The target was the S4 RNA-binding domain of tyrosine--tRNA ligase from Streptococcus pneumoniae.

Target sequence: NNIVELLVSSGIVNSKRQAREDVQNGAIYVNGDRIQDLDYVLSDADKLENELTVIRRGKKKYFVLTY

Starting nanobody, numbered sequentially along the chain: AVQLQASGGGFVQPGGSLRLSCAASGFTLSTYDMGWFRQAPGKEREFVSAIFRRGGVKYYADSVKGRFTISRDNSKNTVYLQMNSLRAEDTATYYCARFREGRGYFELVDGNADVWGQGTQVTVSS

The predicted pose of the binder on its target:
């Protein structure tokens, strides 16, 4: 599951087209790090204390993924 | 009755510090995800910081990271927000909140909180 698929399946973004645009435009951050690689795959290194990942979309929208 | 009591706001000059407190009653604060939000006049309420029950993970909006520190004192059933290096853009009413339980995925937004403290005003001006 790359970042584009994750954004859509989690409901953060409504379509793969919009998700690709958001990633390419630099609007997507994983734990504060901007991700512009459309093929980026979240790993254990992206899990804060192995409990959760925070994704920011744009300037002020924060989303929590729990495991 | 479940309640949150926020306090500690005030007037401060740029570069100054304030510490907000949020005391919980009627529930054990450490068993919930807790957060701080803020709202400036004419703007939407926005996420500031959260402390999560699992792992004690702390997270901050980018606009406050490195300047604000969230913490929890379980013996006092209280969450704190230490605000340092305050700027005019931090002027807002600050609200503490308890997030709803049972979530596998959720947005850090006011609609996902089920208990709110009353607001406490922070004004940063020269």
């Amino acid at each position: 599951n790359n970042i584009v698929e994750l954004l859509v399946s989690s409901g953060i973004v409504n379509s793969k087209r919009q998700a690709r645009e958001d990633v390419q435009n630099g609007a997507i951050y994983v734990n504060g790090d901007r991700i512009q690689d459309l093929d980026y795959v979240l790993s254990d290194a992206d899990k804060l204390e192995n409990e959760l990942t925070v994704i920011r979309r744009g300037k002020k929208k924060y989303f929590v993924l729990t495991y | 009755a479940v309640q949150l009591q926020a306090s500690g706001g005030g007037f401060v000059q740029p570069g100054g510090s304030l510490r907000l407190s949020c005391a919980a009653s009627g529930f054990t604060l450490s068993t919930y995800d807790m957060g701080w939000f803020r709202q400036a006049p004419g703007k939407e309420r926005e996420f500031v910081s959260a402390i999560f029950r699992r792992g004690g993970v702390k997270y901050y909006a980018d606009s406050v990271k490195g300047r604000f520190t969230i913490s929890r004192d379980n013996s006092k059933n209280t969450v704190y927000l230490q605000m340092n290096s305050l700027r005019a853009e931090d002027t807002a009413t600050y609200y503490c909140a308890r997030f709803r339980e049972g979530r596998g995925y959720f947005e850090l937004v006011d609609g996902n909180a089920d208990v709110w403290g009353q607001g406490t005003q922070v004004t940063v001006s020269s």

All structures and shifts in binding were computed, not measured.

## Trial 1: V57K, G104Q

In the binder, V57 of CDR2 rested against target L48, E49 and L52, while G104 of CDR3 made backbone hydrogen bonds to target T66. With V57K and G104Q, the binder was predicted to bind far less readily. No reliable model of the complex emerged. A charge beside two leucines or a side chain replacing glycine could each have been responsible.

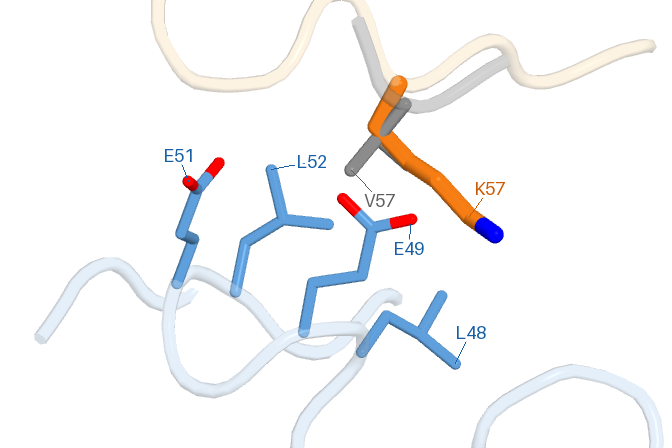
V57K beside target L48, E49, E51 and L52, with the old side chain gray, the new one orange and target residues blue. The close-ups each come from a single predicted structure, whose polar contacts are dashed; a bond that most other predictions lack is treated as absent in the text.

## Trial 2: F52W, R103Y, F106A

Binder F52 touched target L52 and V64, R103 grazed target T66, and F106 lay against target V64. The expected effect of F52W, R103Y and F106A on affinity was detrimental. Y103 reached V64, but W52 touched only L52, A106 kept only its backbone bond to V64, and binder R54 stopped packing against target E51. Taking both phenylalanines off V64 probably cost more than the tyrosine returned.

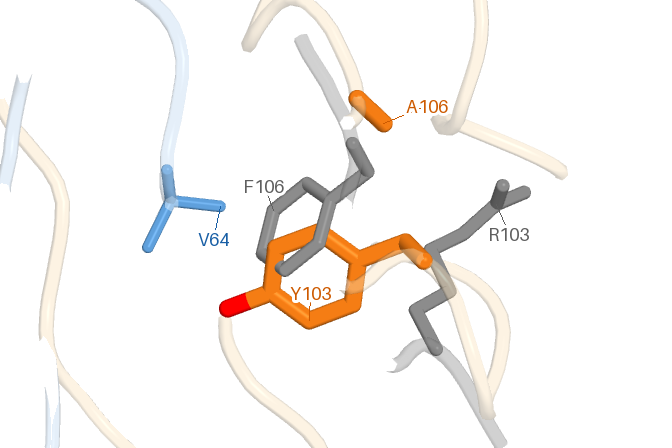
F106A and R103Y with target V64.

## Trial 3: R54N, Y59S, E107M

Binder R54 formed a salt bridge with target E51, and E107 touched target F63. Binder Y59 lay among target N31, L48, V54 and Y62 and hydrogen-bonded to the G32 backbone. The predicted binding outlook for R54N, Y59S and E107M was strongly negative. The binder could not be placed with confidence. Losing the well-connected tyrosine was a plausible cause, though it was not tested alone.

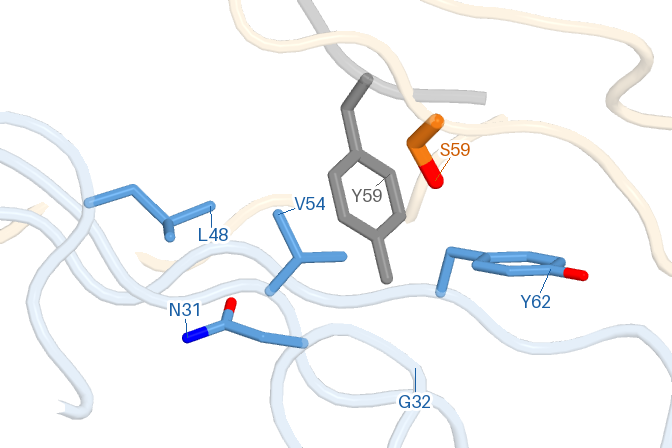
Y59S with target N31, G32, L48, V54 and Y62.

## Trial 4: Y105I

Y105 in the binder's CDR3 spread across target S10, I12, F63 and L65. With Y105I, the binder was predicted to bind far more readily, and this design became the current lead. I105 touched just S10 and L65, while binder R54 gained contact with target T66. A compact, branched side chain may have fitted this largely nonpolar patch more comfortably than a bulky ring, despite reaching less of it.

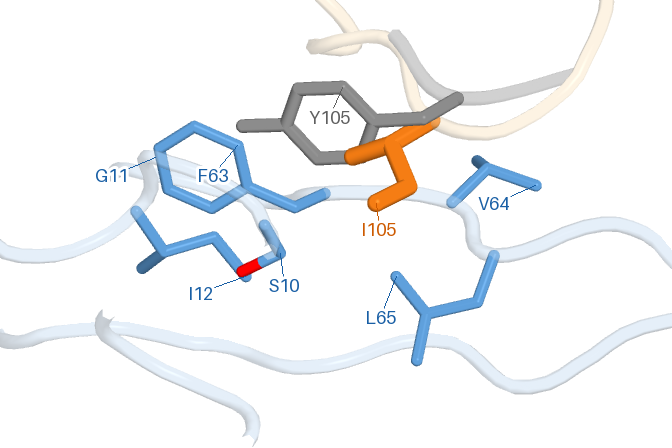
Y105I with target S10, G11, I12, F63, V64 and L65.

## Trial 5: R54N, G55K

In CDR2, R54 lay against target E51 and T66, and G55 only brushed target E49 and E51. The computed effect of R54N and G55K on affinity was beneficial, and both joined the current lead. N54 hardly reached E51, but K55 lay along both glutamates and hydrogen-bonded to the E49 backbone. The pair may have moved the positive charge to a better spot on this acidic loop.

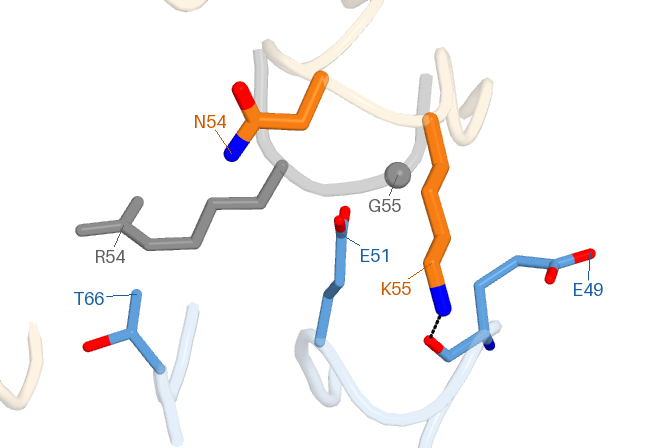
G55K and R54N with target E49, E51 and T66.

## Trial 6: K55N, L108Y

Binder K55 engaged target E49 and E51, while L108 sat against target Y62 and V64. For K55N with L108Y, the modelled binding outlook was sharply negative. N55 retained only E51. Y108 kept the backbone bond to Y62 but no longer packed against it, and binder D62 lost its packing against target R56. Both the loosened hold on the acidic loop and an ill-fitting ring could have contributed.

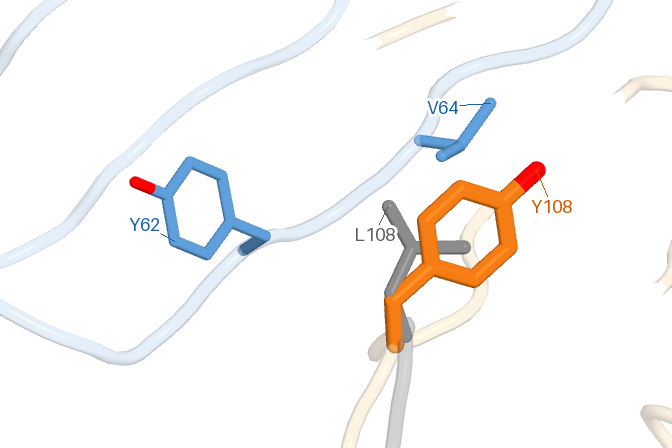
L108Y with target Y62 and V64.

## Trial 7: L29V, R53K, G102L

Neither L29 in CDR1 nor G102 in CDR3 had lasting target contact, and R53 in CDR2 only skimmed target E51. Carrying L29V, R53K and G102L, the binder was expected to bind more readily, and all three entered the current lead. The new residues were just as peripheral, so the contacts did not explain the gain.

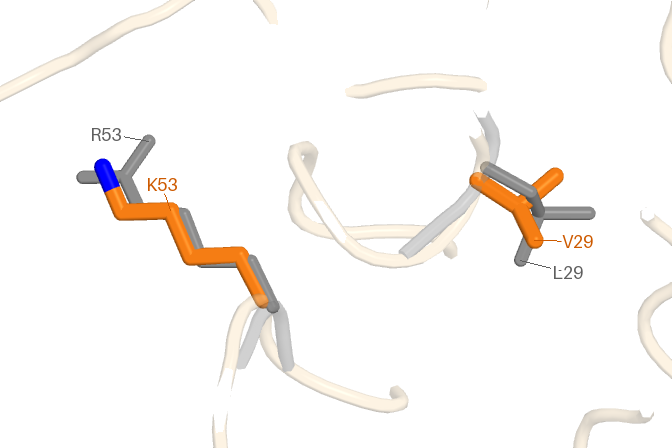
R53K and L29V, with no target residue near enough to draw.

## Trial 8: T31S, N54G, I105T

Binder T31 had no stable target contact, N54 grazed target E51, and I105 touched target S10 and L65. Essentially no effect on affinity was expected from T31S, N54G and I105T, and the current lead stayed. T105 added target I12, and the backbone of binder K55 bonded to E51. Threonine branches like isoleucine, which may have preserved the fit.

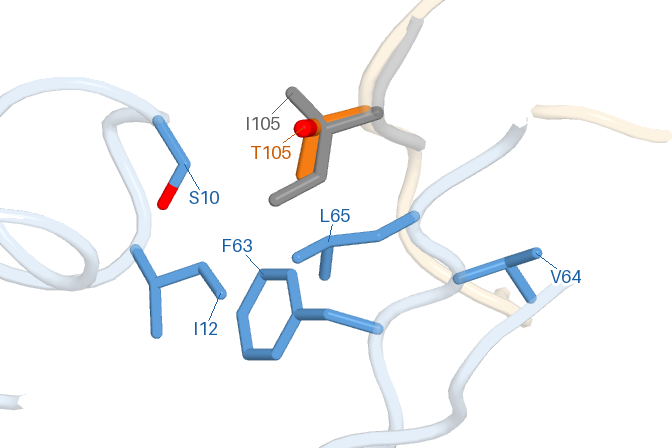
I105T with target S10, I12, F63, V64 and L65.

## Trial 9: I105T

I105T alone replaced the binder isoleucine that met target S10 and L65. The predicted binding outlook was neutral, and the change was not kept. Threonine again held both contacts and added target I12. Tolerance of its hydroxyl suggested that shape mattered more here than a fully nonpolar side chain.

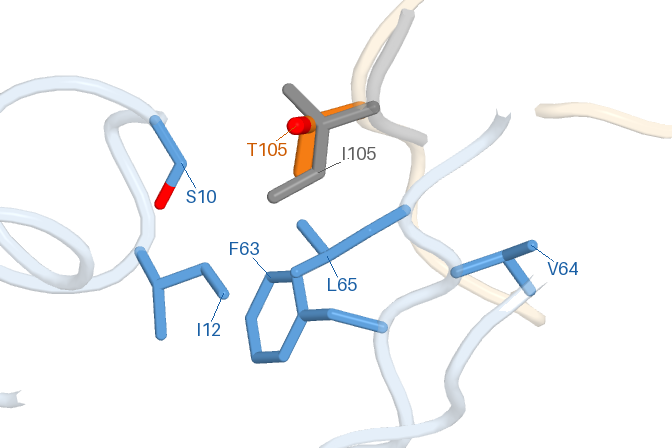
I105T among target S10, I12, F63, V64 and L65.

## Trial 10: I105T, G111A

I105T, at the position facing target S10 and L65, was paired with G111A, at a CDR3 glycine lacking steady target contact. The binder was predicted to bind about as before, so neither was retained. T105 once more added target I12, while A111 found no partner, consistent with a position outside the interface.

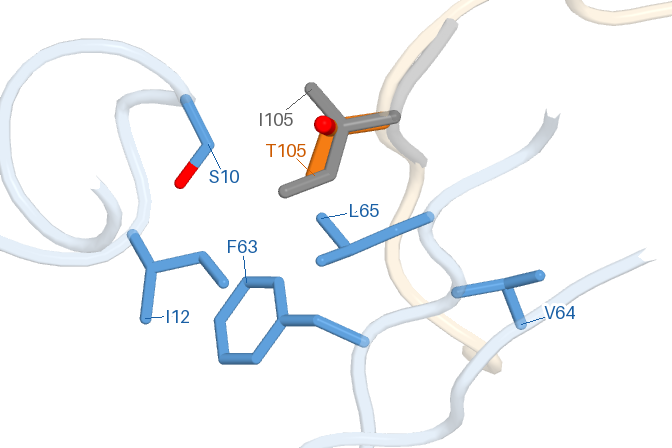
I105T beside target S10, I12, F63, V64 and L65.

## Trial 11: I105N, E107M

Binder I105 contacted target S10 and L65, and E107 leaned on target F63. The modelled effect of I105N and E107M on affinity was detrimental. M107 kept F63 and added target K61, but N105 lost S10, and binder G104 lost its backbone-to-backbone bond with target T66. Asparagine, polar and lacking the beta branch of isoleucine and threonine, may have unsettled the pairing of CDR3 with the target strand, although methionine could have shared the blame.

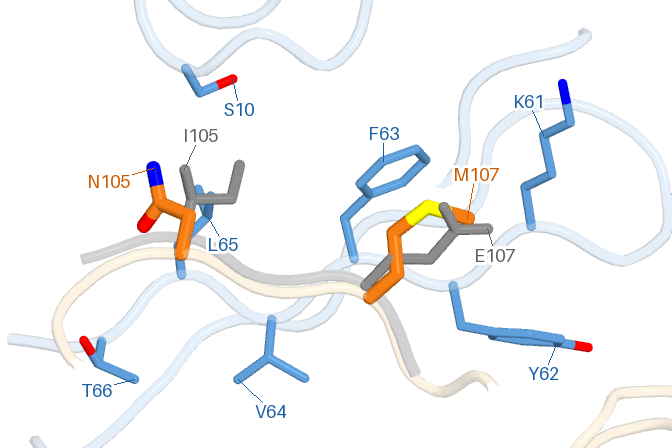
I105N and E107M with target S10 and K61 through T66.

## Trial 12: N54K, G104Y, E107L

Binder N54 brushed target E51, G104 bonded through its backbone to target T66, and E107 touched target F63. The computed binding outlook for N54K, G104Y and E107L was strongly negative. Yet Y104 and L107 kept those contacts, and K54 settled against E51. Elsewhere in the binder, K55 gained a salt bridge to E51 and R103 a backbone bond to T66, while D62 lost packing against target R56. The contacts poorly explained so large a drop; strain from replacing glycine was one possibility.

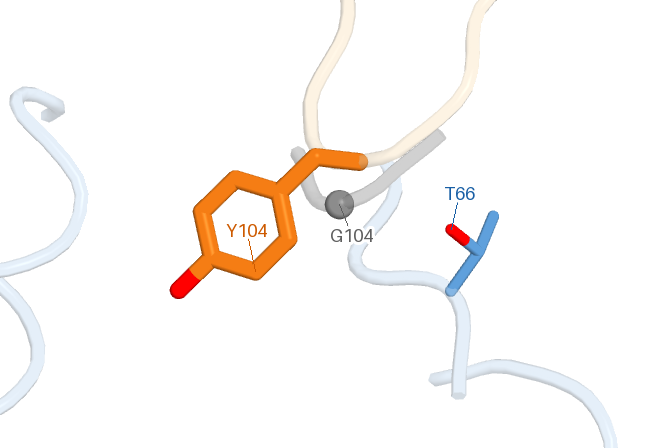
G104Y with target T66.

## Trial 13: F106V, L108M

Binder F106 and L108 both covered target V64, with L108 also touching target Y62. With F106V and L108M, the binder was predicted to bind much less readily. The backbone bonds survived and M108 kept leucine's partners, but V106 no longer packed against V64. Valine was probably too short, and flexible methionine may have fitted less snugly than leucine.

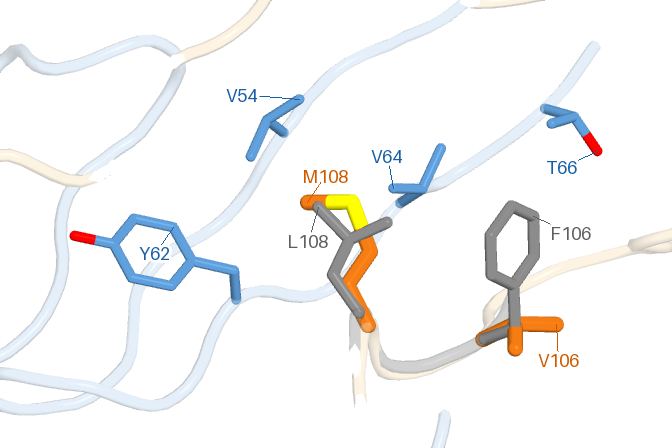
L108M and F106V with target V54, Y62, V64 and T66.

## Trial 14: F52M

The ring of F52 in CDR2 rested on target L52 and V64. The expected effect of F52M on affinity was detrimental. Methionine reached both residues, but binder Y59 lost contact with target N31. A rigid, flat ring likely filled this hydrophobic site better and may have helped position Y59.

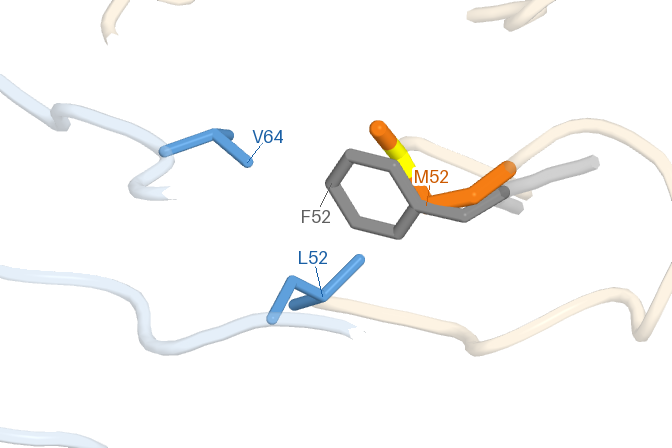
F52M with target L52 and V64.

## Trial 15: F106V

Binder F106 both packed against target V64 and paired with its backbone. For F106V alone, the predicted binding outlook was negative. Only the backbone bond remained, as with alanine in trial 2, suggesting that the ring's reach mattered. The steeper fall in trial 13 implied that L108M had added a cost there.

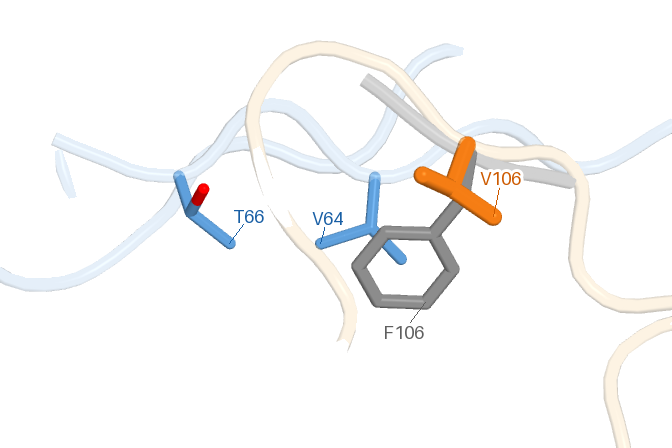
F106V with target V64 and T66.

## Trial 16: A113V

A113 in CDR3 made no persistent contact with the target. With A113V, the binder was expected to bind much as before, and the current lead was unchanged. Valine also stayed off the interface, probably why it mattered little, although binder F106 picked up contact with target T66.

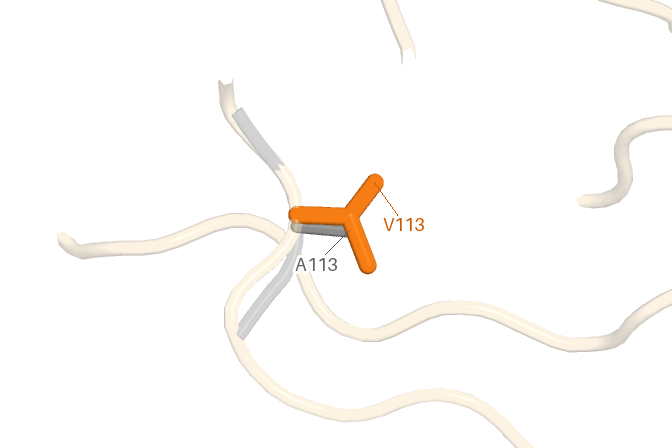
A113V, with no target residue close enough to show.

## Trial 17: K55S, V57L, E107I

Binder K55 bonded to the target E49 backbone and touched E51, V57 nestled against target L48, E49 and L52, and E107 met target F63. The computed effect of K55S, V57L and E107I on affinity was highly detrimental. S55 touched E49 and bonded to E51 instead, and L57 kept valine's partners. I107 traded F63 for a backbone bond with target V64, and binder E46 gained packing against target K60. Lost charge at 55, crowding at 57 or removal of the glutamate could each have outweighed the new bonds.

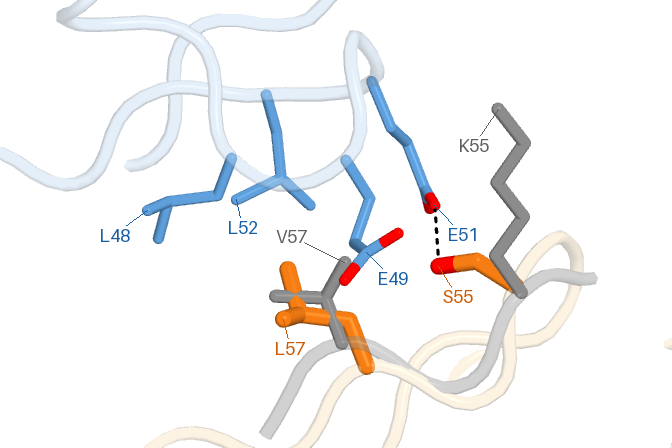
V57L and K55S with target L48, E49, E51 and L52.

## Trial 18: R100K

R100 in CDR3 had no regular partner on the target. The modelled binding outlook for R100K was neutral, and it was not adopted. Lysine found no partner either, and keeping the positive charge presumably disturbed little.

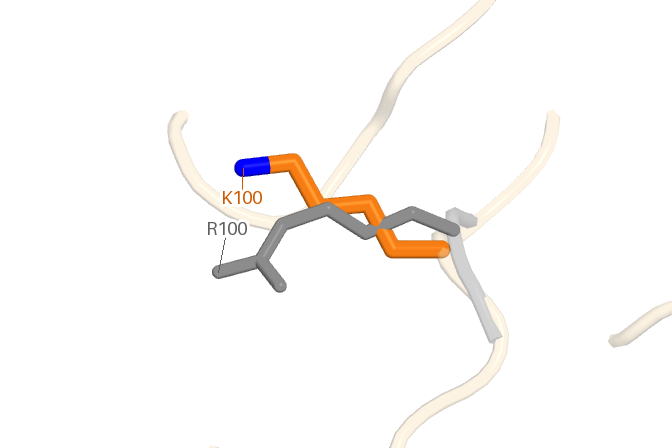
R100K, with no target residue within drawing range.

## Trial 19: N54G

Binder N54 made only glancing contact with target E51. With N54G, the binder was predicted to bind about as readily as before, so the current lead stood. Glycine also just grazed E51, while binder K55 gained a backbone bond to E51 and F106 reached target T66. The asparagine side chain apparently contributed little.

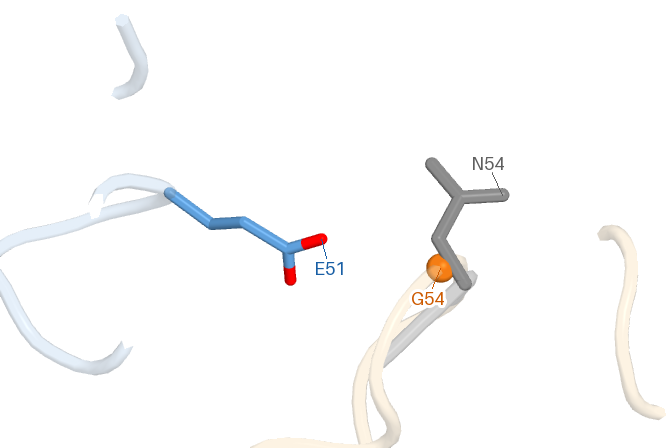
N54G with target E51.

## The resulting design

The best design came from trial 7 and carried L29V, R53K, R54N, G55K, G102L and Y105I. Its interface was modelled with confidence, and it was predicted to bind far better than the starting nanobody.

Final sequence: AVQLQASGGGFVQPGGSLRLSCAASGFTVSTYDMGWFRQAPGKEREFVSAIFKNKGVKYYADSVKGRFTISRDNSKNTVYLQMNSLRAEDTATYYCARFRELRGIFELVDGNADVWGQGTQVTVSS

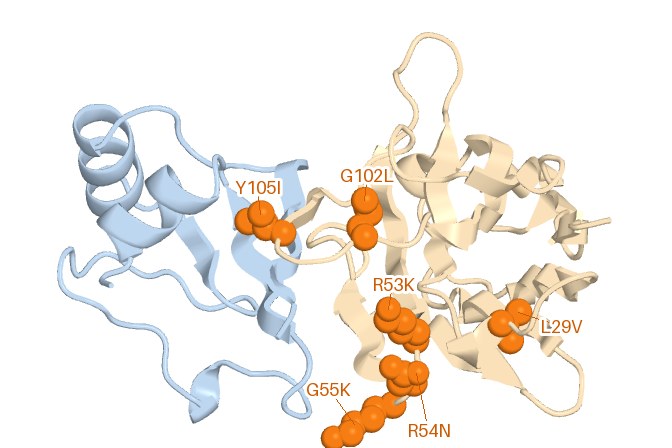
The whole final complex, with the target pale blue, the binder pale orange and side chains that differ from the start as orange spheres.

## What the predictions favored

The predictions favored a CDR3 that paired with the target's strand, with the backbones of binder G104, F106 and L108 bonded to target T66, V64 and Y62. Along it they preferred a compact, beta-branched isoleucine or threonine at 105, phenylalanine at 106 and leucine at 108.

In CDR2 they favored phenylalanine at 52 over target L52 and V64, and lysine at 55, introduced with a shorter residue at 54, beside target E49 and E51. The binder's small hydrophobic V57 and aromatic Y59 completed that surface. Its framework, never varied, supplied salt bridges from E46 and D62 to target K60 and R56, and set F47 and A61 against target Y62.

The clearest things to avoid were tyrosine at binder position 105, valine at 106 and methionine at 52. Every design replacing binder V57, Y59, G104, E107 or L108 also lost predicted affinity, though always alongside other changes. Extra contacts alone were a poor guide to predicted binding.